Designing a minibinder against an Alistipes N-acetyltransferase

The target is an N-acetyltransferase from Alistipes sp.

Target sequence: MAKHNVKNNRDEERYEMEVDGELAVIEYDFPQEGVIVLTHTFVPEHLEGRGLGSELVEAVLGDIRDQGWKMVPQCGFVAHYVQRHPQWEELLYNEVTVE

Starting binder: SPFYSRARFRRLVRETLAVMLRRRPRTRREFRQAFLAYVRANPGLFGTPRTLRQKLELGAVRRAAWYRYRRARQ

Co-folded model of the target and the binder:
């Protein structure tokens, strides 16, 4: 199955997935080293209902894991996704684990 | 309890926007870098956030100022 490419646009501080000439994005901040805050998720209306938001979240969480970061999902879409897919709970930031 | 009061939060956003309209960063990342320098130069204005929660409040100031700045640039 073909998956869409997800790019980390560091200049705009967001992950981007281009589908049909439109962008689905997850915006982020880094309040401290190693901790990424996912602040906003946007999926264009015409792309809704195709599982593209879930595809984007999966790719982003995979990159966060590969980078060794911990995350704070301030956007509801990602927070809800993690609740439904508890294998990703290990990425959640916990102050007791910070050096 | 919040690190910034509602009134202080609004003031910080306004002050940050004024500085950024003069500095004219081109990207969100450049905006963040300019913001952090401004915070470092003005500890009396921003305080010194220590916990993650406090740092998130500082980040919210930056984010609010960024969206207003981006609108003003269009």
């Amino acid at each position: 199955m073909a998956k869409h490419n997800v790019k980390n646009n560091r200049d705009e501080e967001r992950y981007e997935m281009e589908v049909d000439g439109e962008l689905a994005v997850i915006e982020y901040d880094f309040p401290q080293e190693g901790v990424i805050v996912l602040t906003h998720t946007f999926v264009p209306e015409h792309l809704e209902g195709r599982g593209l938001g879930s595809e984007l979240v999966e790719a982003v969480l995979g990159d966060i894991r590969d980078q060794g970061w911990k995350m704070v999902p301030q956007c509801g879409f990602v927070a809800h996704y993690v609740q439904r897919h508890p294998q990703w709970e290990e990425l959640l930031y916990n102050e007791v684990t910070v050096e | 309890s919040p690190f910034y009061s509602r009134a202080r939060f609004r003031r910080l956003v306004r002050e940050t926007l004024a500085v950024m309209l003069r500095r004219r960063p081109r990207t969100r990342r450049e905006f963040r870098q300019a913001f952090l320098a401004y915070v470092r130069a003005n500890p009396g204005l921003f305080g010194t956030p220590r916990t993650l929660r406090q740092k998130l409040e500082l980040g919210a100031v930056r984010r609010a100022a960024w969206y207003r700045y981006r609108r003003a640039r269009q």

Every structure and every effect on binding described here is computed, not measured.

1. The first variant changes L to K at position 52, in helix 3 of the binder. L52 rests against the target's P31, Q32, Y93 and E95, and its backbone hydrogen-bonds to E95. Predicted affinity falls sharply, so the starting design remains the incumbent, the best so far. The variant cannot be placed reliably on the target. A charged amine is probably a poor partner for the proline and tyrosine rings.

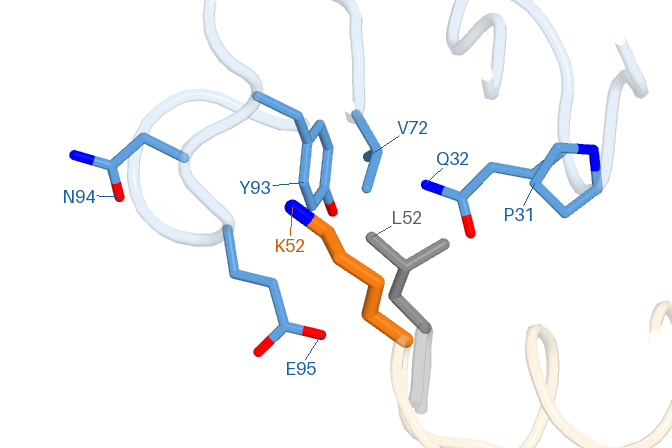
L (gray) to K (orange) at position 52, overlaid on the incumbent's pose, with target residues including P31, Q32 and Y93 in blue. Each close-up shows one of several predicted models, with close polar atoms joined by dashes; a bond that most other predictions lack is treated as absent in the text.

2. Next is R to K at position 28, in helix 2. R28 forms salt bridges with the target's E13, E27 and D29, lies against E12 and E13, and shares a backbone hydrogen bond with D11. The mutation is expected to hurt. K28 keeps the backbone bond and packing and adds a hydrogen bond to the E12 backbone, but the salt bridges vanish, and binder R63 leaves target T39. Lysine likely cannot span several carboxylates as arginine's broad guanidinium group can.

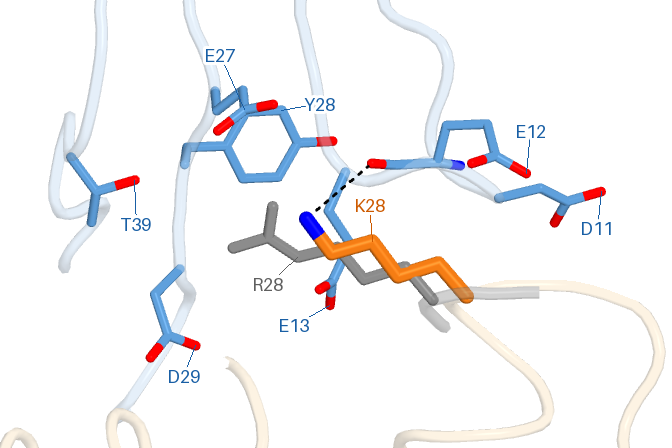
R to K at position 28, among target D11, E12, E13, E27 and D29.

3. R to A at position 63 replaces a helix 3 residue that pairs with target D29 and touches T39. This variant comes out far behind in the prediction, and its binding mode is uncertain. Alanine offers neither charge nor reach, and either loss could matter.

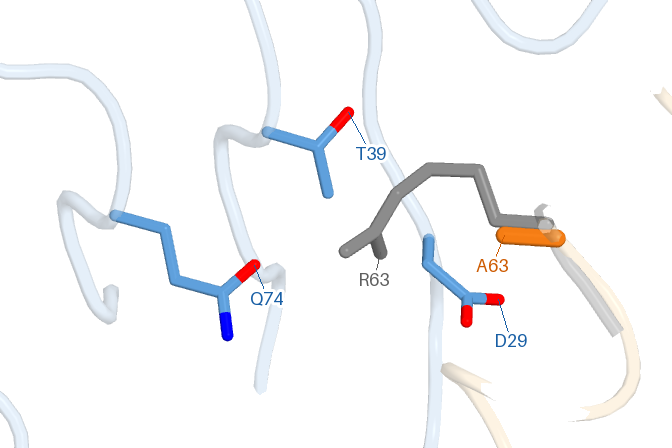
R to A at position 63, near target D29, T39 and Q74.

4. Two mutations come together: R to E at position 32 and R to F at position 63. The arginines form salt bridges with target E13 and D29, respectively. The pair is predicted to weaken binding greatly, and no dependable complex emerges. Removing both positive charges and adding a negative one plausibly suits this acidic surface poorly, though the effects cannot be separated.

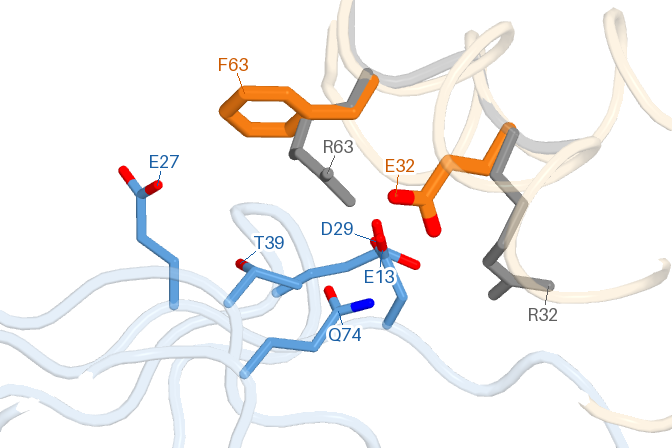
R to E at position 32 and R to F at position 63, overlaid on the incumbent's pose near target E13, D29 and T39.

5. Here R to M at position 32 stands alone, giving the salt-bridge partner of target E13 a long, neutral side chain. Predicted affinity drops steeply, with no trustworthy pose to inspect. Since methionine brings no repelling charge, the result suggests that the arginine's positive charge is itself important.

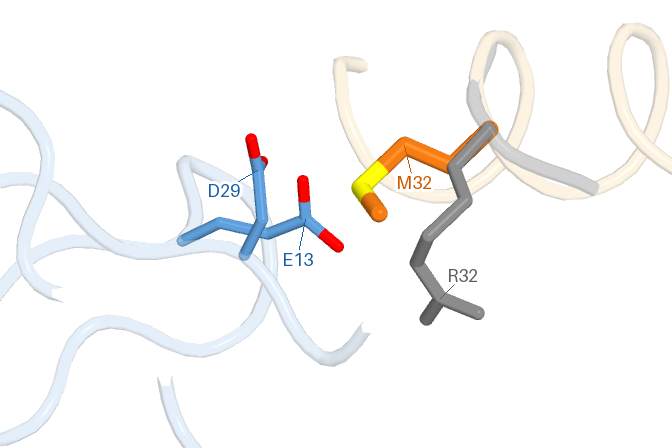
R to M at position 32, overlaid on the incumbent's pose beside target E13 and D29.

6. L to F at position 56 enlarges a helix 3 residue that sits against target P31 and V37. Predicted affinity is about level, and the incumbent stays. F56 touches target V37, T39 and Q74, while binder R32, L52 and K55 gain packing. However, binder T27 loses its contact with target D11, and R28 loses its bonds to D11 and E27. The gains and losses may simply cancel.

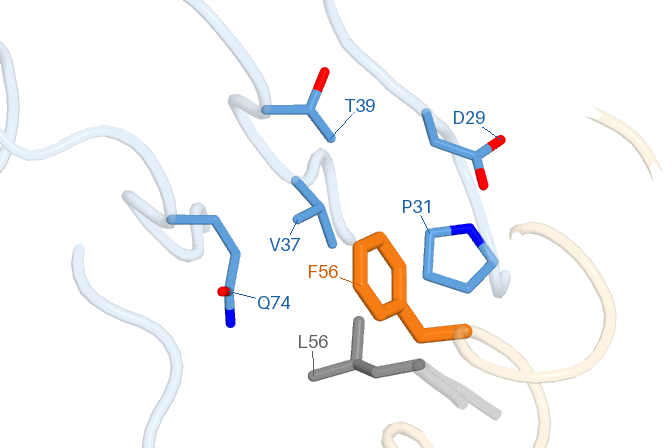
L to F at position 56, with target P31, V37, T39 and Q74.

7. L to N at position 52 puts a small amide where leucine meets target P31, Q32, Y93 and E95. The prediction leaves this variant far behind and unable to settle into a clear pose. With lysine and neutral asparagine both disfavored, the patch appears to prefer a hydrophobic partner.

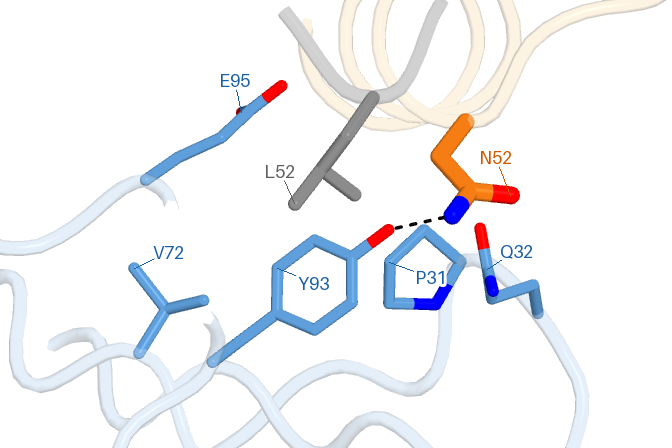
L to N at position 52, facing target P31, Q32, V72 and Y93.

8. The mutation is R to I at position 29, in helix 2. R29 holds target D11 through a salt bridge, packing and a backbone hydrogen bond. Binding is predicted to weaken, and the variant's placement is unclear. Isoleucine retains the backbone groups but cannot pair with aspartate, which may account for the cost.

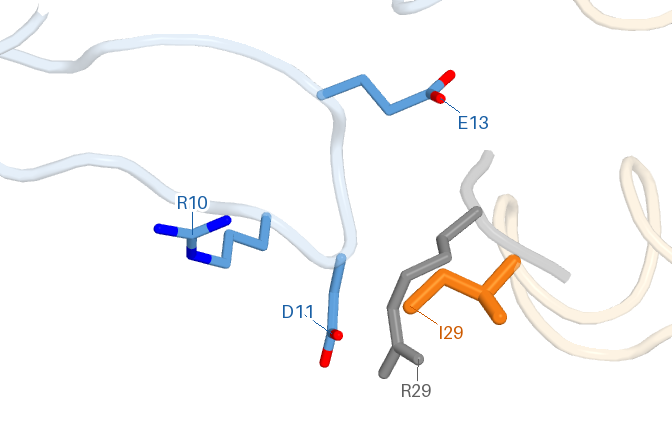
R to I at position 29, beside target R10, D11 and E13.

9. This variant combines L to N at position 52 with K to W at position 55. L52 covers the target patch around P31 and Y93, whereas K55 only grazes P31 and Q32. Together they are expected to hurt badly, and the bound geometry is unresolved. N52 alone is enough for a large loss in variant 7, so we learn only that tryptophan does not rescue it.

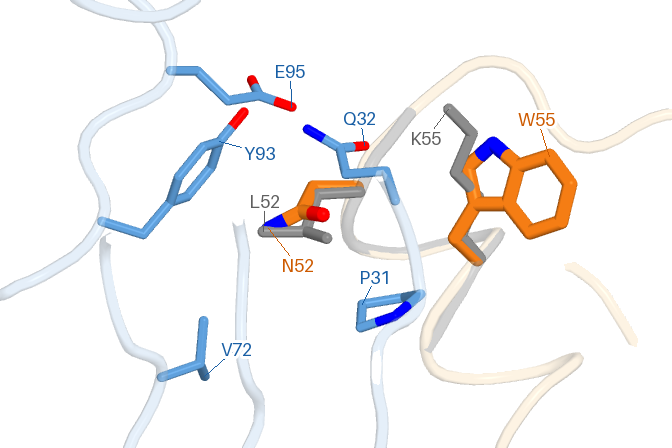
L to N at position 52 and K to W at position 55, overlaid on the incumbent's pose near target P31, Q32 and Y93.

10. R to Q at position 8 accompanies L to F at position 52. R8, in helix 1, has no lasting contact with the target, while L52 meets target P31, Q32, Y93 and E95. Predicted affinity rises, and both mutations enter the new incumbent. F52 keeps P31, Q32 and Y93 and reaches V35 and V72, though the E95 contacts are absent here. Q8 still has no regular partner. Fuller hydrophobic packing by the ring is a reasonable explanation, but neither mutation is tested alone.

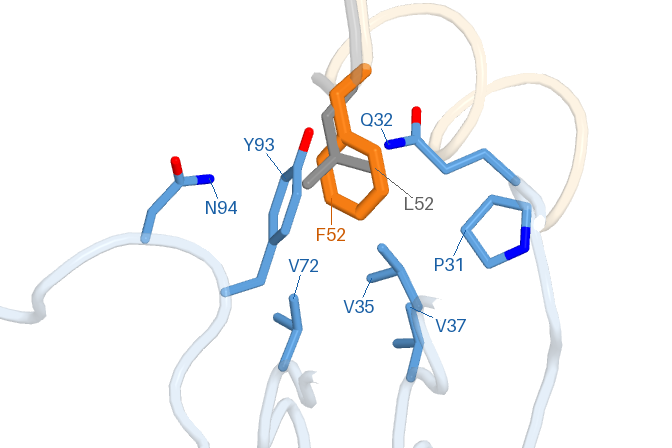
L to F at position 52, among target P31, Q32, V35, V72 and Y93.

11. R to K at position 62 alters a helix 3 residue that bridges to target E13 and D29. The variant comes out ahead in the prediction and becomes the incumbent. K62 retains only the D29 salt bridge, so the contacts do not explain the gain. Note that the same substitution is disfavored at position 28: a conservative change must be judged at its own site.

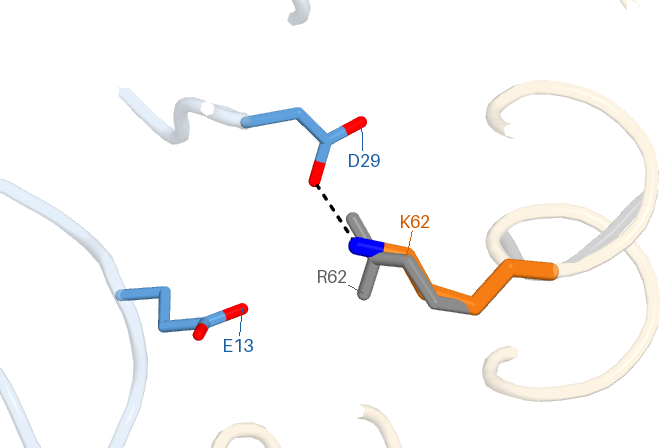
R to K at position 62, with target E13 and D29.

12. R to D at position 32 reverses the charge of a residue paired with target E13. Predicted affinity falls a long way, and no convincing pose is found. Aspartate would probably repel E13. Together with the glutamate and methionine variants, this points to a need for positive charge here.

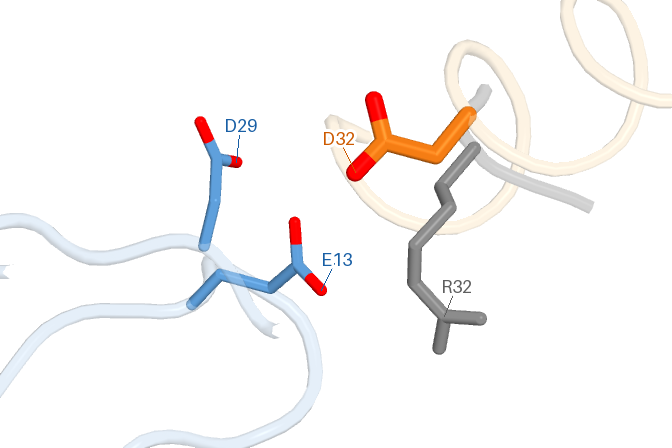
R to D at position 32, near target E13 and D29.

13. G to Y at position 59 adds a large side chain in helix 3, where glycine makes only glancing contact with target D29. This is predicted to strengthen binding greatly, and Y59 is carried forward. The tyrosine lies against target D29 and P31. Binder T27 gains a hydrogen bond to the target backbone at D11, and R28 does so at E13 and Y28. In exchange, R28 gives up target E27, and binder L56 leaves P31. The ring likely fills unused space and may seat helix 2 more snugly; replacing glycine may also steady helix 3.

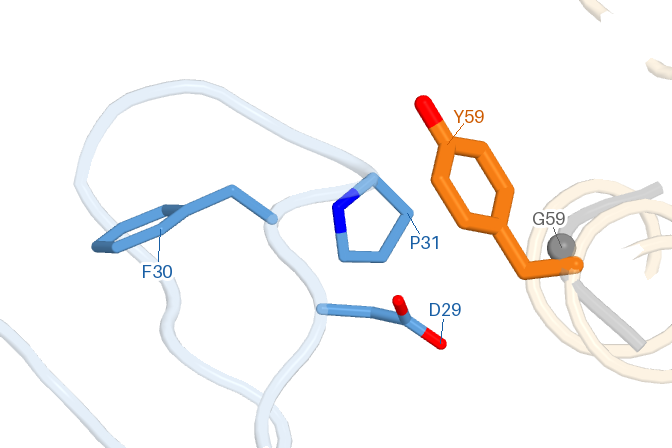
G to Y at position 59, beside target D29, F30 and P31.

14. Y to L at position 67 replaces a helix 3 residue that touches and hydrogen-bonds to target E27. The prediction is essentially unchanged, and the incumbent keeps Y67. L67 makes no persistent contact. Binder R28 also loses its hydrogen bond to the target's E13 backbone, and R63 its salt bridge to D29. Apparently, not every modelled bond contributes much.

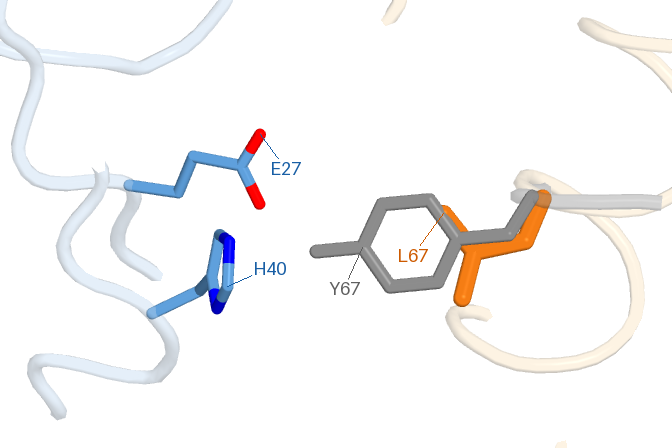
Y to L at position 67, near target E27 and H40.

15. K to S at position 55 is paired with L to D at position 56. In the incumbent, K55 just brushes target P31, and L56 leans on V37. A large fall in predicted affinity follows, leaving the pose in doubt. A carboxylate beside a nonpolar valine is a plausible cause, although the serine may contribute.

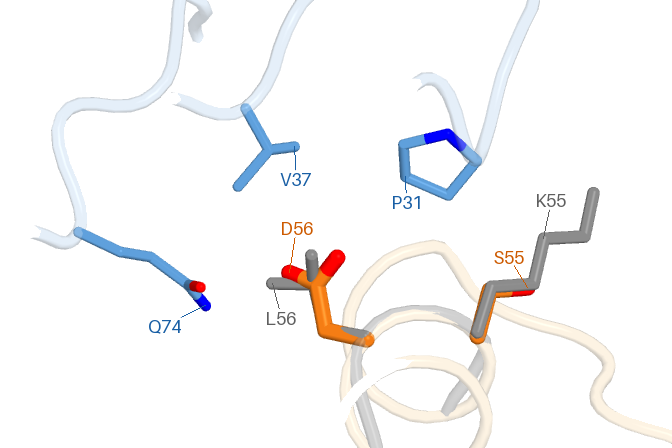
K to S at position 55 and L to D at position 56, overlaid on the incumbent's pose near target P31, V37 and Q74.

16. K to Y at position 62 exchanges the lysine paired with target D29 for a neutral ring. The change is expected to hurt severely. Y62 hydrogen-bonds to target E13 instead, and binder T27 and R28 lose the hydrogen bonds gained in variant 13. Both lysine and arginine fare better here, which suggests a preference for a flexible, positive side chain.

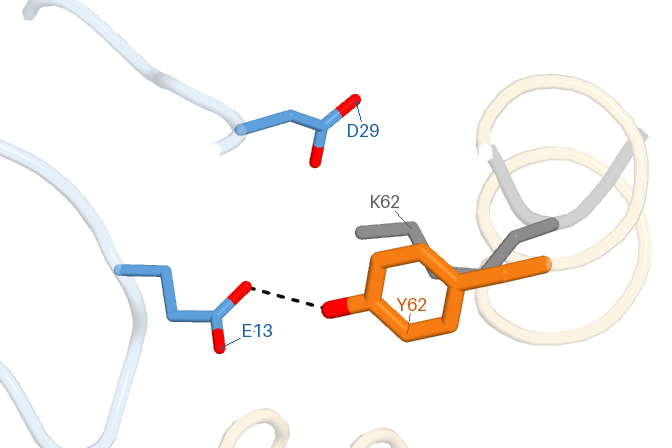
K to Y at position 62, with target E13 and D29.

17. P to S at position 49 comes with Y to E at position 59. P49 is a loop residue without a stable target contact, and Y59 rests on target D29 and P31. The variant lands far behind in the prediction. S49 remains unengaged, while E59 touches the same residues as tyrosine but brings negative charge close to D29. Binder K55 and K62 gain bonds to target Q32 and E13, respectively, yet binder T27, R28 and R29 all lose interactions. Repulsion and loss of the ring are likely causes, but an effect of removing the proline cannot be excluded.

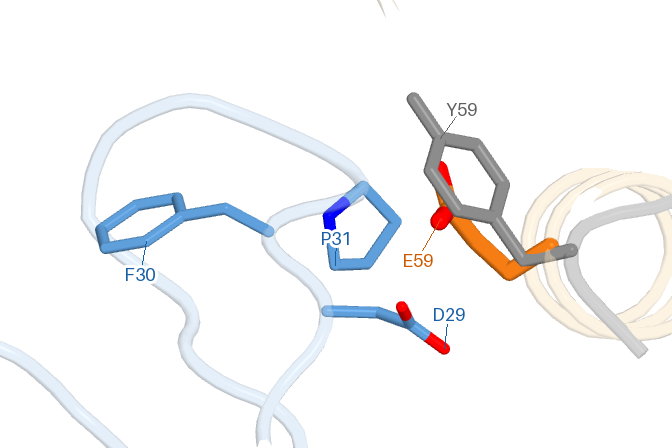
Y to E at position 59, beside target D29, F30 and P31.

The best design overall is variant 13, which comes out far ahead of the start in the prediction and has a confidently modelled interface. It carries R to Q at position 8, L to F at position 52, G to Y at position 59 and R to K at position 62.

Final binder: SPFYSRAQFRRLVRETLAVMLRRRPRTRREFRQAFLAYVRANPGLFGTPRTFRQKLELYAVKRAAWYRYRRARQ

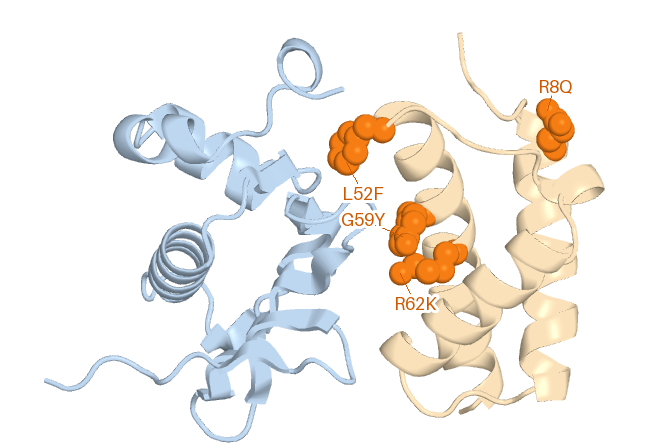
The final complex, with the target in pale blue, the binder in pale orange and the side chains that differ from the start as orange spheres.

The predictions favor a binder that meets the target's acidic D11, E13 and D29 with positive charge. That means arginine at binder positions 28, 29, 32 and 63, and lysine in preference to arginine at 62. Hydrogen bonds from binder T27, R28 and R29 to the target backbone accompany these salt bridges.

They also favor covering the neighboring nonpolar surface, formed by target P31, V35, V37, V72 and Y93, with hydrophobic side chains from helix 3. The best design has phenylalanine at 52, though its benefit is seen only together with Q8. Leucine and phenylalanine fare similarly at 56 in the starting design, and tyrosine at 59 gives the largest predicted gain. Position 67 tolerates losing its contact. The changes to avoid are polar or charged residues at 52, neutral or acidic replacements for the positive residues facing the acidic patch and, on the evidence of paired mutations, acids at 56 and 59.